# Designing a minibinder for a DUF1330 protein

The target is a DUF1330 domain-containing protein from Pseudomonadota.

Target sequence: MLNLLRFRENADYSHAPELAPDAPISGKDAYACYMREMLPLLQHSGGEVLFSGTSAHFLIGPATETWDYVLLVRQSSKASFLAFASDPESQRIAAHRTAAISDSRLLPVRAD

Starting binder: SLLEEILEEIEEIMGAPLSRSQVAEILEIIKDADLETVSKIVKAARFYLGGNTTLSPEEKFESVARMLRFFLSDD

In silico complex, binder last:
Amino acid sequence: MLNLLRFRENADYSHAPELAPDAPISGKDAYACYMREMLPLLQHSGGEVLFSGTSAHFLIGPATETWDYVLLVRQSSKASFLAFASDPESQRIAAHRTAAISDSRLLPVRAD
Amino acid sequence: SLLEEILEEIEEIMGAPLSRSQVAEILEIIKDADLETVSKIVKAARFYLGGNTTLSPEEKFESVARMLRFFLSDD
Repeated sequence: MLNLLRFRENADYSHAPELAPDAPISGKDAYACYMREMLPLLQHSGGEVLFSGTSAHFLIGPATETWDYVLLVRQSSKASFLAFASDPESQRIAAHRTAAISDSRLLPVRAD
Repeated sequence: SLLEEILEEIEEIMGAPLSRSQVAEILEIIKDADLETVSKIVKAARFYLGGNTTLSPEEKFESVARMLRFFLSDD
């Protein structure tokens, strides 16, 4: 799965105020928190991060379209993806992801 | 029922009630599916649509429907 992510300037924990940090943090920092907790769960499900990196504007595309981060995750199967994403612990840590991002894209991809 | 819970979760994802035609579309997509698997797919959709401020309720519905079709297919 290819993920394109747009971060909020300030993380928004209004949906889960009990998880909110004592001081305001950026969306980028909230997403980093999500990633640190997510990686062990992803690896347990058989998933792997193949690439992660920052980005901005397309060289070819709409001038106003930007994505802040690119994440490419390999899953062993559709079932392993669903097991990861539906796991109660993954659902709990997703609150940090929800706080971090304003927009995202999720694109299935296959290696040649 | 589990079906009612699934439909309620889709409405929560959208932030709007399902129309009659949207309910009919969901029921057609899942007609031969295991409802526990459908529930997992909708939870995955909630995970990845969380925090989205740019998609309309209709676009969120279309994303849920597309995820259901993708994960319920044999491919």

All structures and binding outcomes here are computed predictions, not laboratory measurements.

## Trial 1

Putting valine in place of the binder's Phe47, tryptophan in place of Phe70 and leucine in place of Asp75 leaves predicted potency about the same. On helix 3, Phe47 packs against the target's Tyr34, Phe84, Ala85, Ser90, Ala94 and Arg97; valine keeps only the Ala94 packing. On helix 4, Trp70 adds the target's Met1, possibly compensating. The starting binder remains the working design.

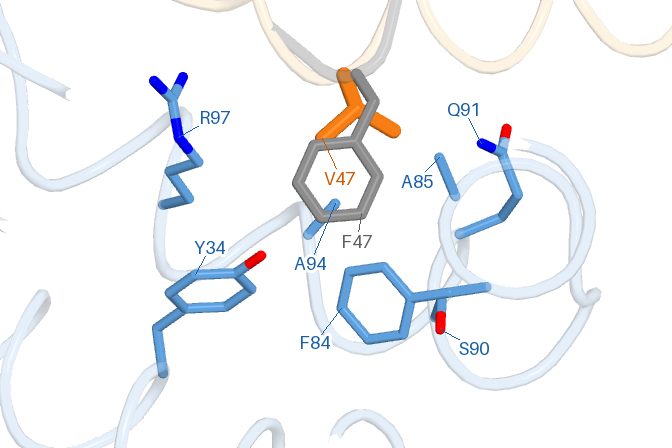
Valine in place of Phe47 near the target's Tyr34 and Ala94, with the old side chain gray, the new orange and target residues blue. Throughout, dashed lines are the polar contacts of just the one model drawn; some don't hold up in repeat predictions, and the text doesn't count them.

## Trial 2

With tryptophan in place of Ala44, serine in place of Thr53 and glutamine in place of Asp75, predicted binding falls far below the working design's. No reliable complex emerges. Ala44 sits close to the target's Phe81, Leu82 and Ala85, so tryptophan may not fit.

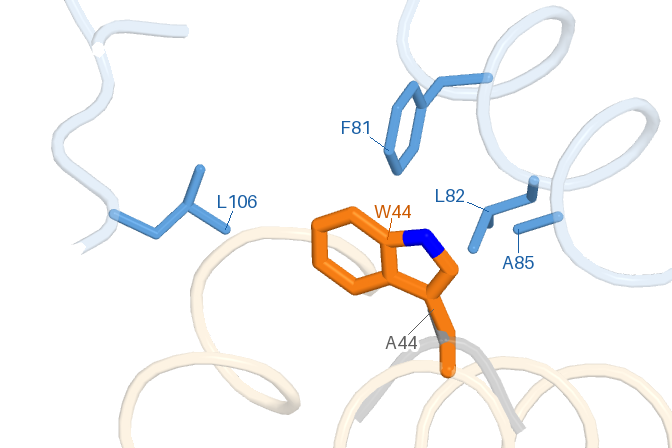
Tryptophan in place of Ala44, beside the target's Phe81, Leu82 and Ala85.

## Trial 3

With serine in place of Thr53, phenylalanine in place of Leu55 and asparagine in place of Asp75, the predicted hold is firmer. Ser53 preserves the loop's hydrogen bonds to the target's Ser102. Phe55 reaches the target's Arg105, where leucine had no stable contact, and Asn75 adds a backbone hydrogen bond with the target's Lys78. The binder's Asn52 also gains bonds to the target's Ser104. All three substitutions enter the working design.

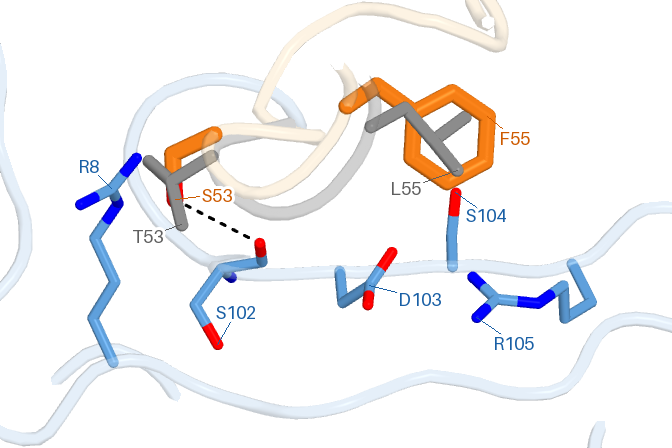
Serine in place of Thr53 and phenylalanine in place of Leu55, along the target's Ser102 to Arg105.

## Trial 4

Methionine in place of Phe55, tyrosine in place of Phe70 and aspartate in place of Asn75 render the binder neither more nor less potent in the prediction. Met55 loses the packing on the target's Arg105 and Asp75 the bond to its Lys78, suggesting neither is essential. Tyr70 still covers the target's Lys78 and Pro108. The working design stands.

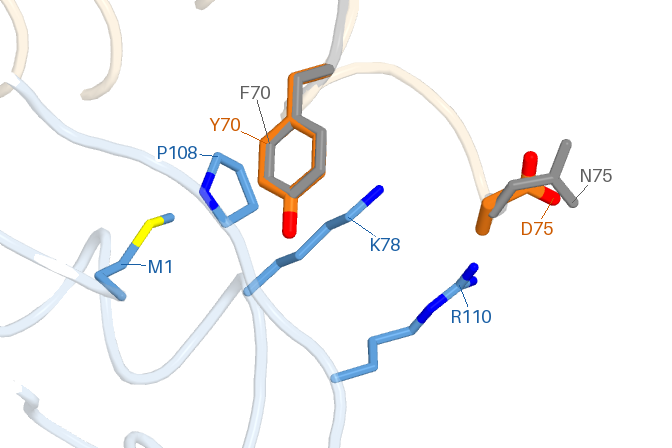
Tyrosine in place of Phe70 and aspartate in place of Asn75, near the target's Lys78 and Pro108.

## Trial 5

The variant with phenylalanine in place of Ala44, glutamine in place of Gly51 and leucine in place of Phe55 is predicted to underperform the working design badly. Phe44 packs on the target's Phe81, Ala85 and Leu106, and Gln51 on its Thr98. However, the binder's Lys40 and Lys43 both lose the target's Ser86, as though the added bulk displaces helix 3.

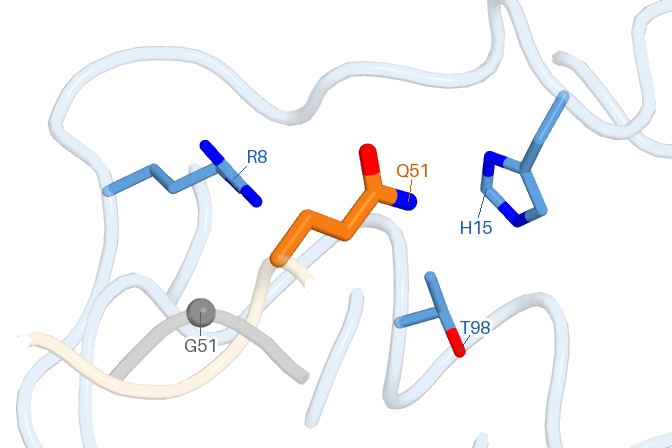
Glutamine in place of Gly51 near the target's Arg8 and Thr98, with the old binder overlaid on the new pose.

## Trial 6

With arginine in place of Lys43, lysine in place of Phe47 and threonine in place of Phe70, the modelled hold is looser. Arg43 trades packing on the target's Ser86 for Gln91. Lys47 hydrogen-bonds to the target's Tyr34 and Ser90, but brings charge into a largely nonpolar patch. Thr70 no longer packs on the target's Met1, Lys78 or Pro108.

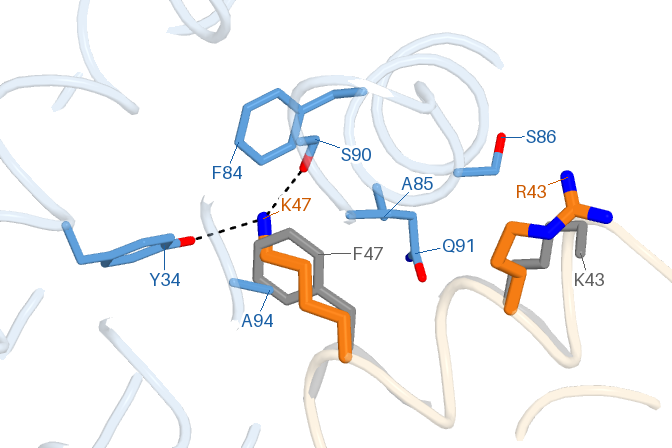
Lysine in place of Phe47 and arginine in place of Lys43, near the target's Tyr34, Ser90 and Gln91.

## Trial 7

Phenylalanine in place of Ile41, methionine in place of Tyr48 and arginine in place of Asn52 make the binder far less potent in the prediction. No trustworthy pose remains to show why. The original residues all make contacts: Ile41 with the target's Leu82, Tyr48 with its Phe81 and Leu106, and Asn52 with its Asp103 and Ser104.

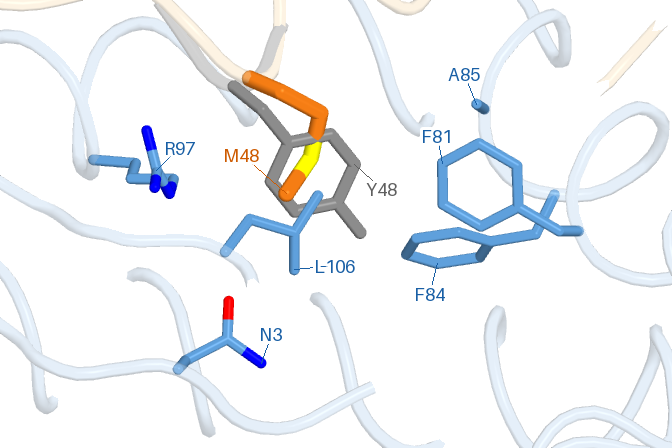
Methionine in place of Tyr48, near the target's Phe81 and Leu106.

## Trial 8

With glutamine in place of Tyr48, tryptophan in place of Phe70 and arginine in place of Phe71, predicted binding trails the working design's by a wide margin. Gln48 still touches the target's Phe81 and Leu106, and Trp70 gains Phe81, but Arg71 loses it. Two polar side chains probably suit this hydrophobic surface less than the rings they replace.

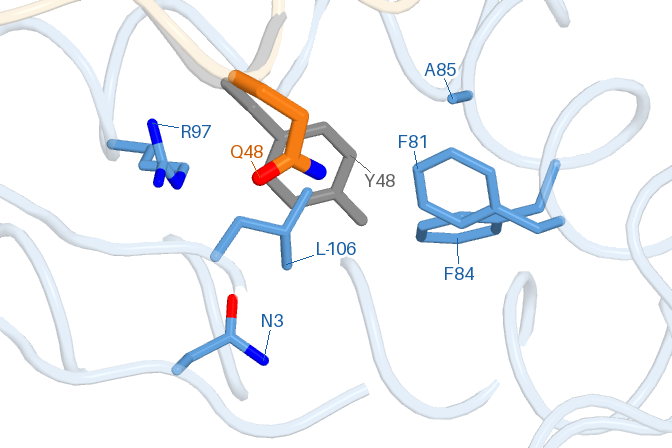
Glutamine in place of Tyr48, by the target's Phe81, Arg97 and Leu106.

## Trial 9

Given glutamate in place of both Phe47 and Gly51, and leucine in place of Phe71, the expected hold is much looser. Glu47 retains only the target's Ala94, Glu51 finds no lasting partner, and Leu71 loses the target's Leu82. Unpaired charges at an interface are costly to strip of water, which may contribute.

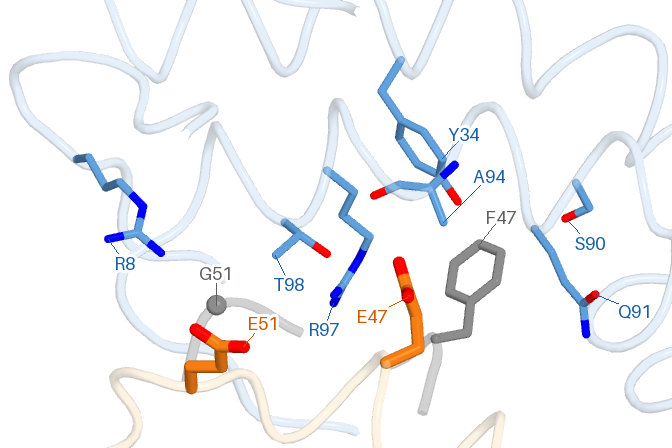
Glutamate in place of Phe47 and Gly51, near the target's Arg8, Ala94 and Arg97.

## Trial 10

Leucine in place of Phe47, lysine in place of Phe55 and tyrosine in place of Phe70 raise the binder's predicted potency. Leu47 covers less than phenylalanine but keeps the target's Ala85, Ser90 and Ala94. Tyr70 preserves the old ring's contacts. Lys55 exchanges packing on the target's Arg105 for a salt bridge with Asp103 and a hydrogen bond to Ser104's backbone. That charge pairing is a plausible source of the gain, though it is not tested alone. All three join the working design.

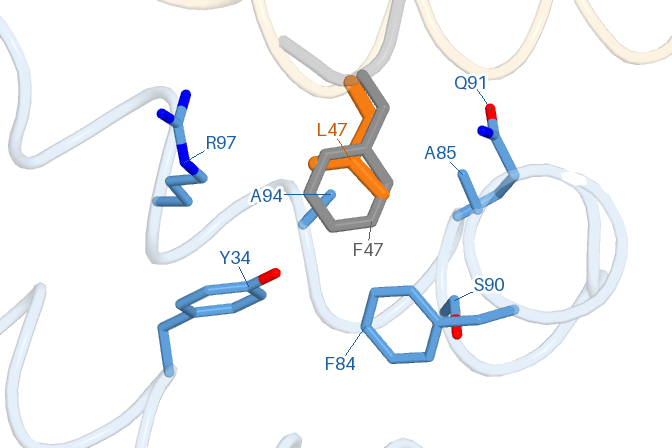
Leucine in place of Phe47, by the target's Ala85, Ser90 and Ala94.

## Trial 11

The variant with tyrosine in place of Arg46, arginine in place of Lys55 and glutamine in place of Tyr70 is predicted to underperform the working design. Position 46 only grazes the target either way. Arg55 keeps the salt bridge but approaches the target's like-charged Arg105, while Gln70 gives up the ring's packing. Either could hurt.

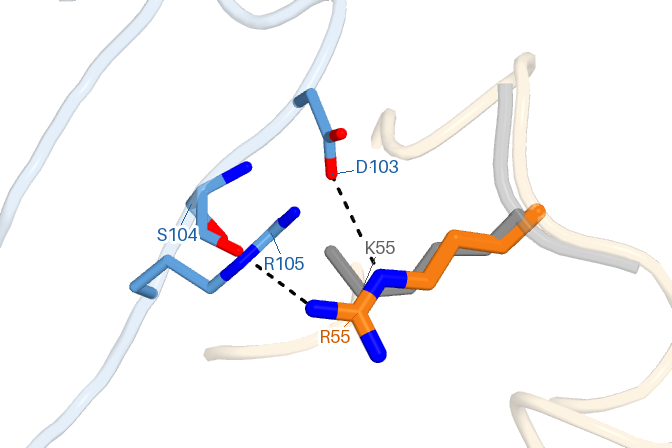
Arginine in place of Lys55, beside the target's Asp103 and Arg105.

## Trial 12

With glutamine in place of Tyr48, serine in place of Gly50 and tyrosine in place of Thr54, the computed hold is far weaker. Gln48 and Ser50 gain side-chain hydrogen bonds to the target's Arg97 and Thr98, respectively. These apparently cannot offset Gln48 losing the target's Phe81 and Tyr54 losing threonine's bonds to its Ser102 and Asp103.

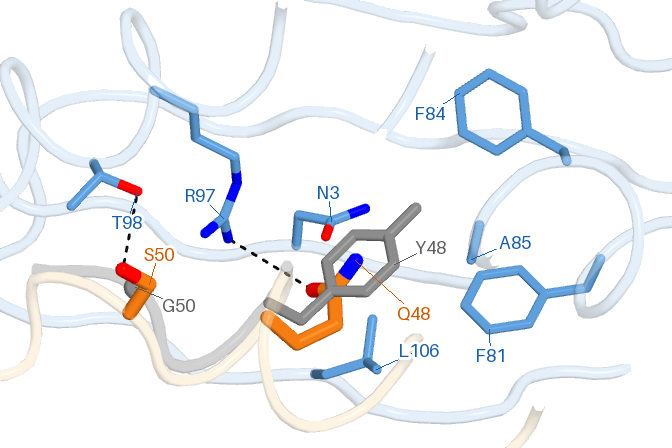
Glutamine in place of Tyr48 and serine in place of Gly50, near the target's Phe81, Arg97 and Thr98.

## Trial 13

Arginine in place of Ala44, phenylalanine in place of Tyr48 and tyrosine in place of Phe71 sharply reduce predicted potency. Both rings keep most of their packing, though Phe48 loses the bond to the target's Ser104 and Tyr71 loses its Met1. Arg44 presses against the target's Phe81, Phe84 and Ala85, and the binder's Lys43 comes away, again suggesting crowding at position 44.

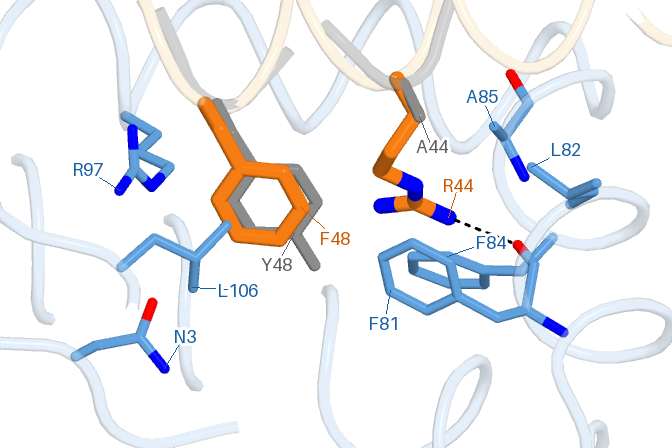
Phenylalanine in place of Tyr48 and arginine in place of Ala44, around the target's Phe81 and Ala85.

## Trial 14

With alanine in place of Lys40, phenylalanine in place of Asn52 and isoleucine in place of Phe71, modelled binding greatly underperforms the working design's. Ala40 scarcely reaches the target's Ser86, and Ile71 loses its Met1. Phe52 cannot make asparagine's hydrogen bonds to the target's Ser104, and neighboring loop bonds rearrange.

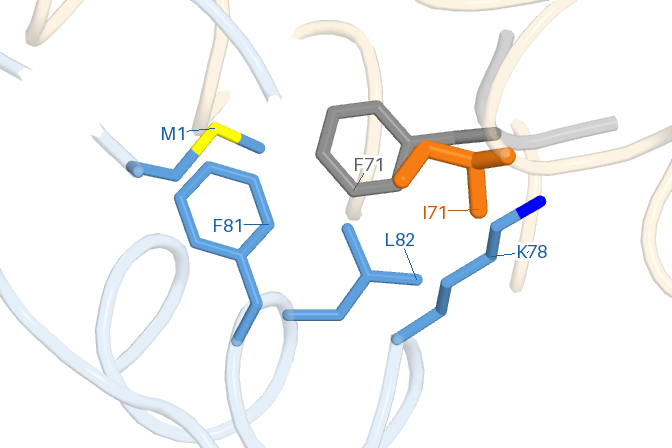
Isoleucine in place of Phe71, among the target's Met1, Lys78, Phe81 and Leu82.

## Trial 15

With serine in place of Lys40, valine in place of Ile41 and arginine in place of Tyr70, the predicted grip loosens. Val41 still meets the target's Leu82, but Ser40 only brushes its Ser86. Arg70 loses the ring's packing and sets a positive charge beside the target's Lys78, a likely repulsion.

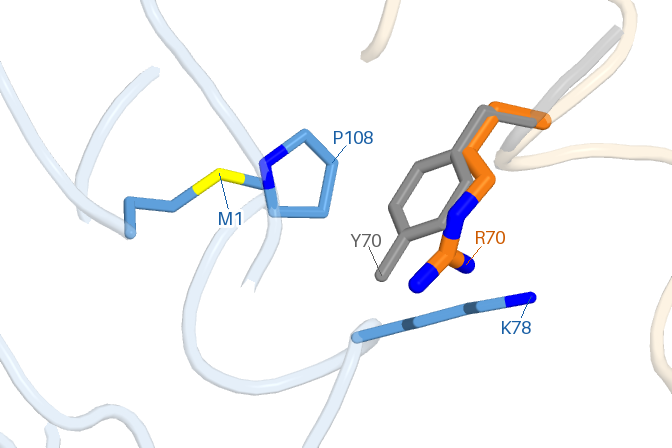
Arginine in place of Tyr70, near the target's Met1, Lys78 and Pro108.

## Trial 16

Phenylalanine in place of Leu47, proline in place of Ser53 and alanine in place of Thr54 lower predicted potency. Phe47 regains its broad packing, but the loop loses hydrogen bonds. Proline, which has no backbone NH, drops the pairing with the target's Ser102, and alanine lacks threonine's hydroxyl for its Asp103.

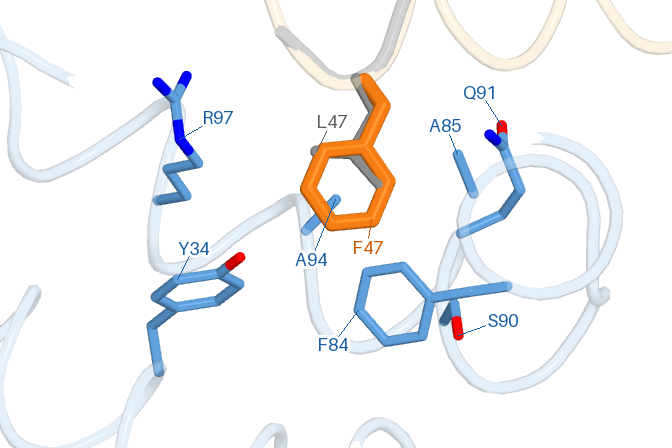
Phenylalanine in place of Leu47, near the target's Tyr34, Phe84 and Arg97.

## Trial 17

The variant with glutamine in place of Ile41, isoleucine in place of Met67 and glycine in place of Asn75 is expected to bind less well than the working design. Gln41 sets a polar group against the target's Leu82, Ile67 loses a faint touch on its Leu106, and Gly75 drops the bond to its Lys78. These modest changes reveal no clear cause.

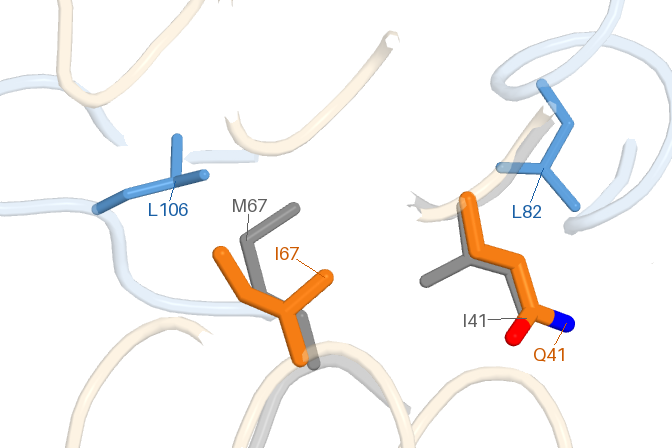
Glutamine in place of Ile41 and isoleucine in place of Met67, with the target's Leu82 and Leu106.

## Trial 18

With glutamate in place of both Tyr48 and Ser53, and lysine in place of Phe71, the predicted hold is far looser. Glu48 forms a salt bridge with the target's Arg97 but leaves its Phe81. Glu53 loses the pairing with the target's Ser102, and Lys71 keeps only Phe81. One charge pair seemingly cannot repay these losses.

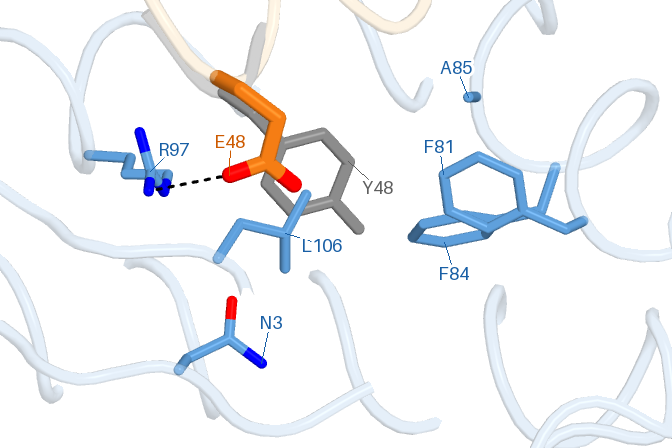
Glutamate in place of Tyr48, near the target's Phe81, Arg97 and Leu106.

## What this target wants from a binder

The best design comes from trial 10 and is predicted to bind far better than the start, with a confidently modelled interface. It carries Leu47, Ser53, Lys55, Tyr70 and Asn75.

Final binder: SLLEEILEEIEEIMGAPLSRSQVAEILEIIKDADLETVSKIVKAARLYLGGNSTKSPEEKFESVARMLRYFLSDN

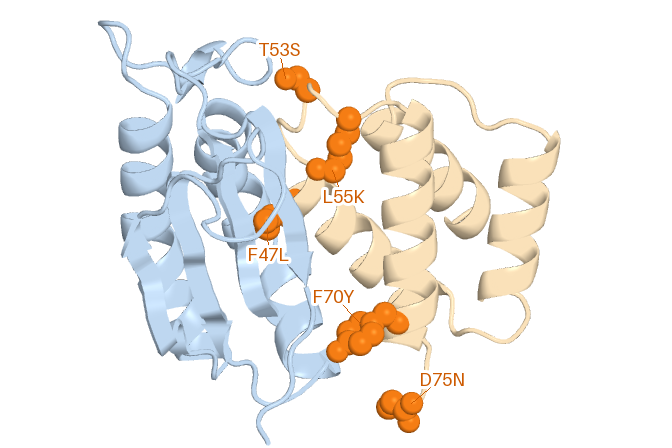
The final complex, with the target pale blue, the binder pale orange and side chains that differ from the start as orange spheres.

Because substitutions come in groups, individual preferences are inferences. The predictions favor keeping the binder's Tyr48 and Phe71 against the target's hydrophobic surface around Phe81; every variant replacing either fares far worse. They also favor an aromatic ring at binder position 70, over the target's Met1, Lys78 and Pro108, and a nonpolar residue such as leucine at 47, against its Ala85 and Ala94.

Along the target's Ser102 to Ser104 strand, the predictions favor polar binder residues: Asn52, serine or threonine at 53, and Thr54 for hydrogen bonds, with Lys55 opposite the target's Asp103.

They disfavor bulk at binder positions 44 and 51, charged side chains at 47, 48 and 71, and positive charge next to the target's Lys78 or Arg105.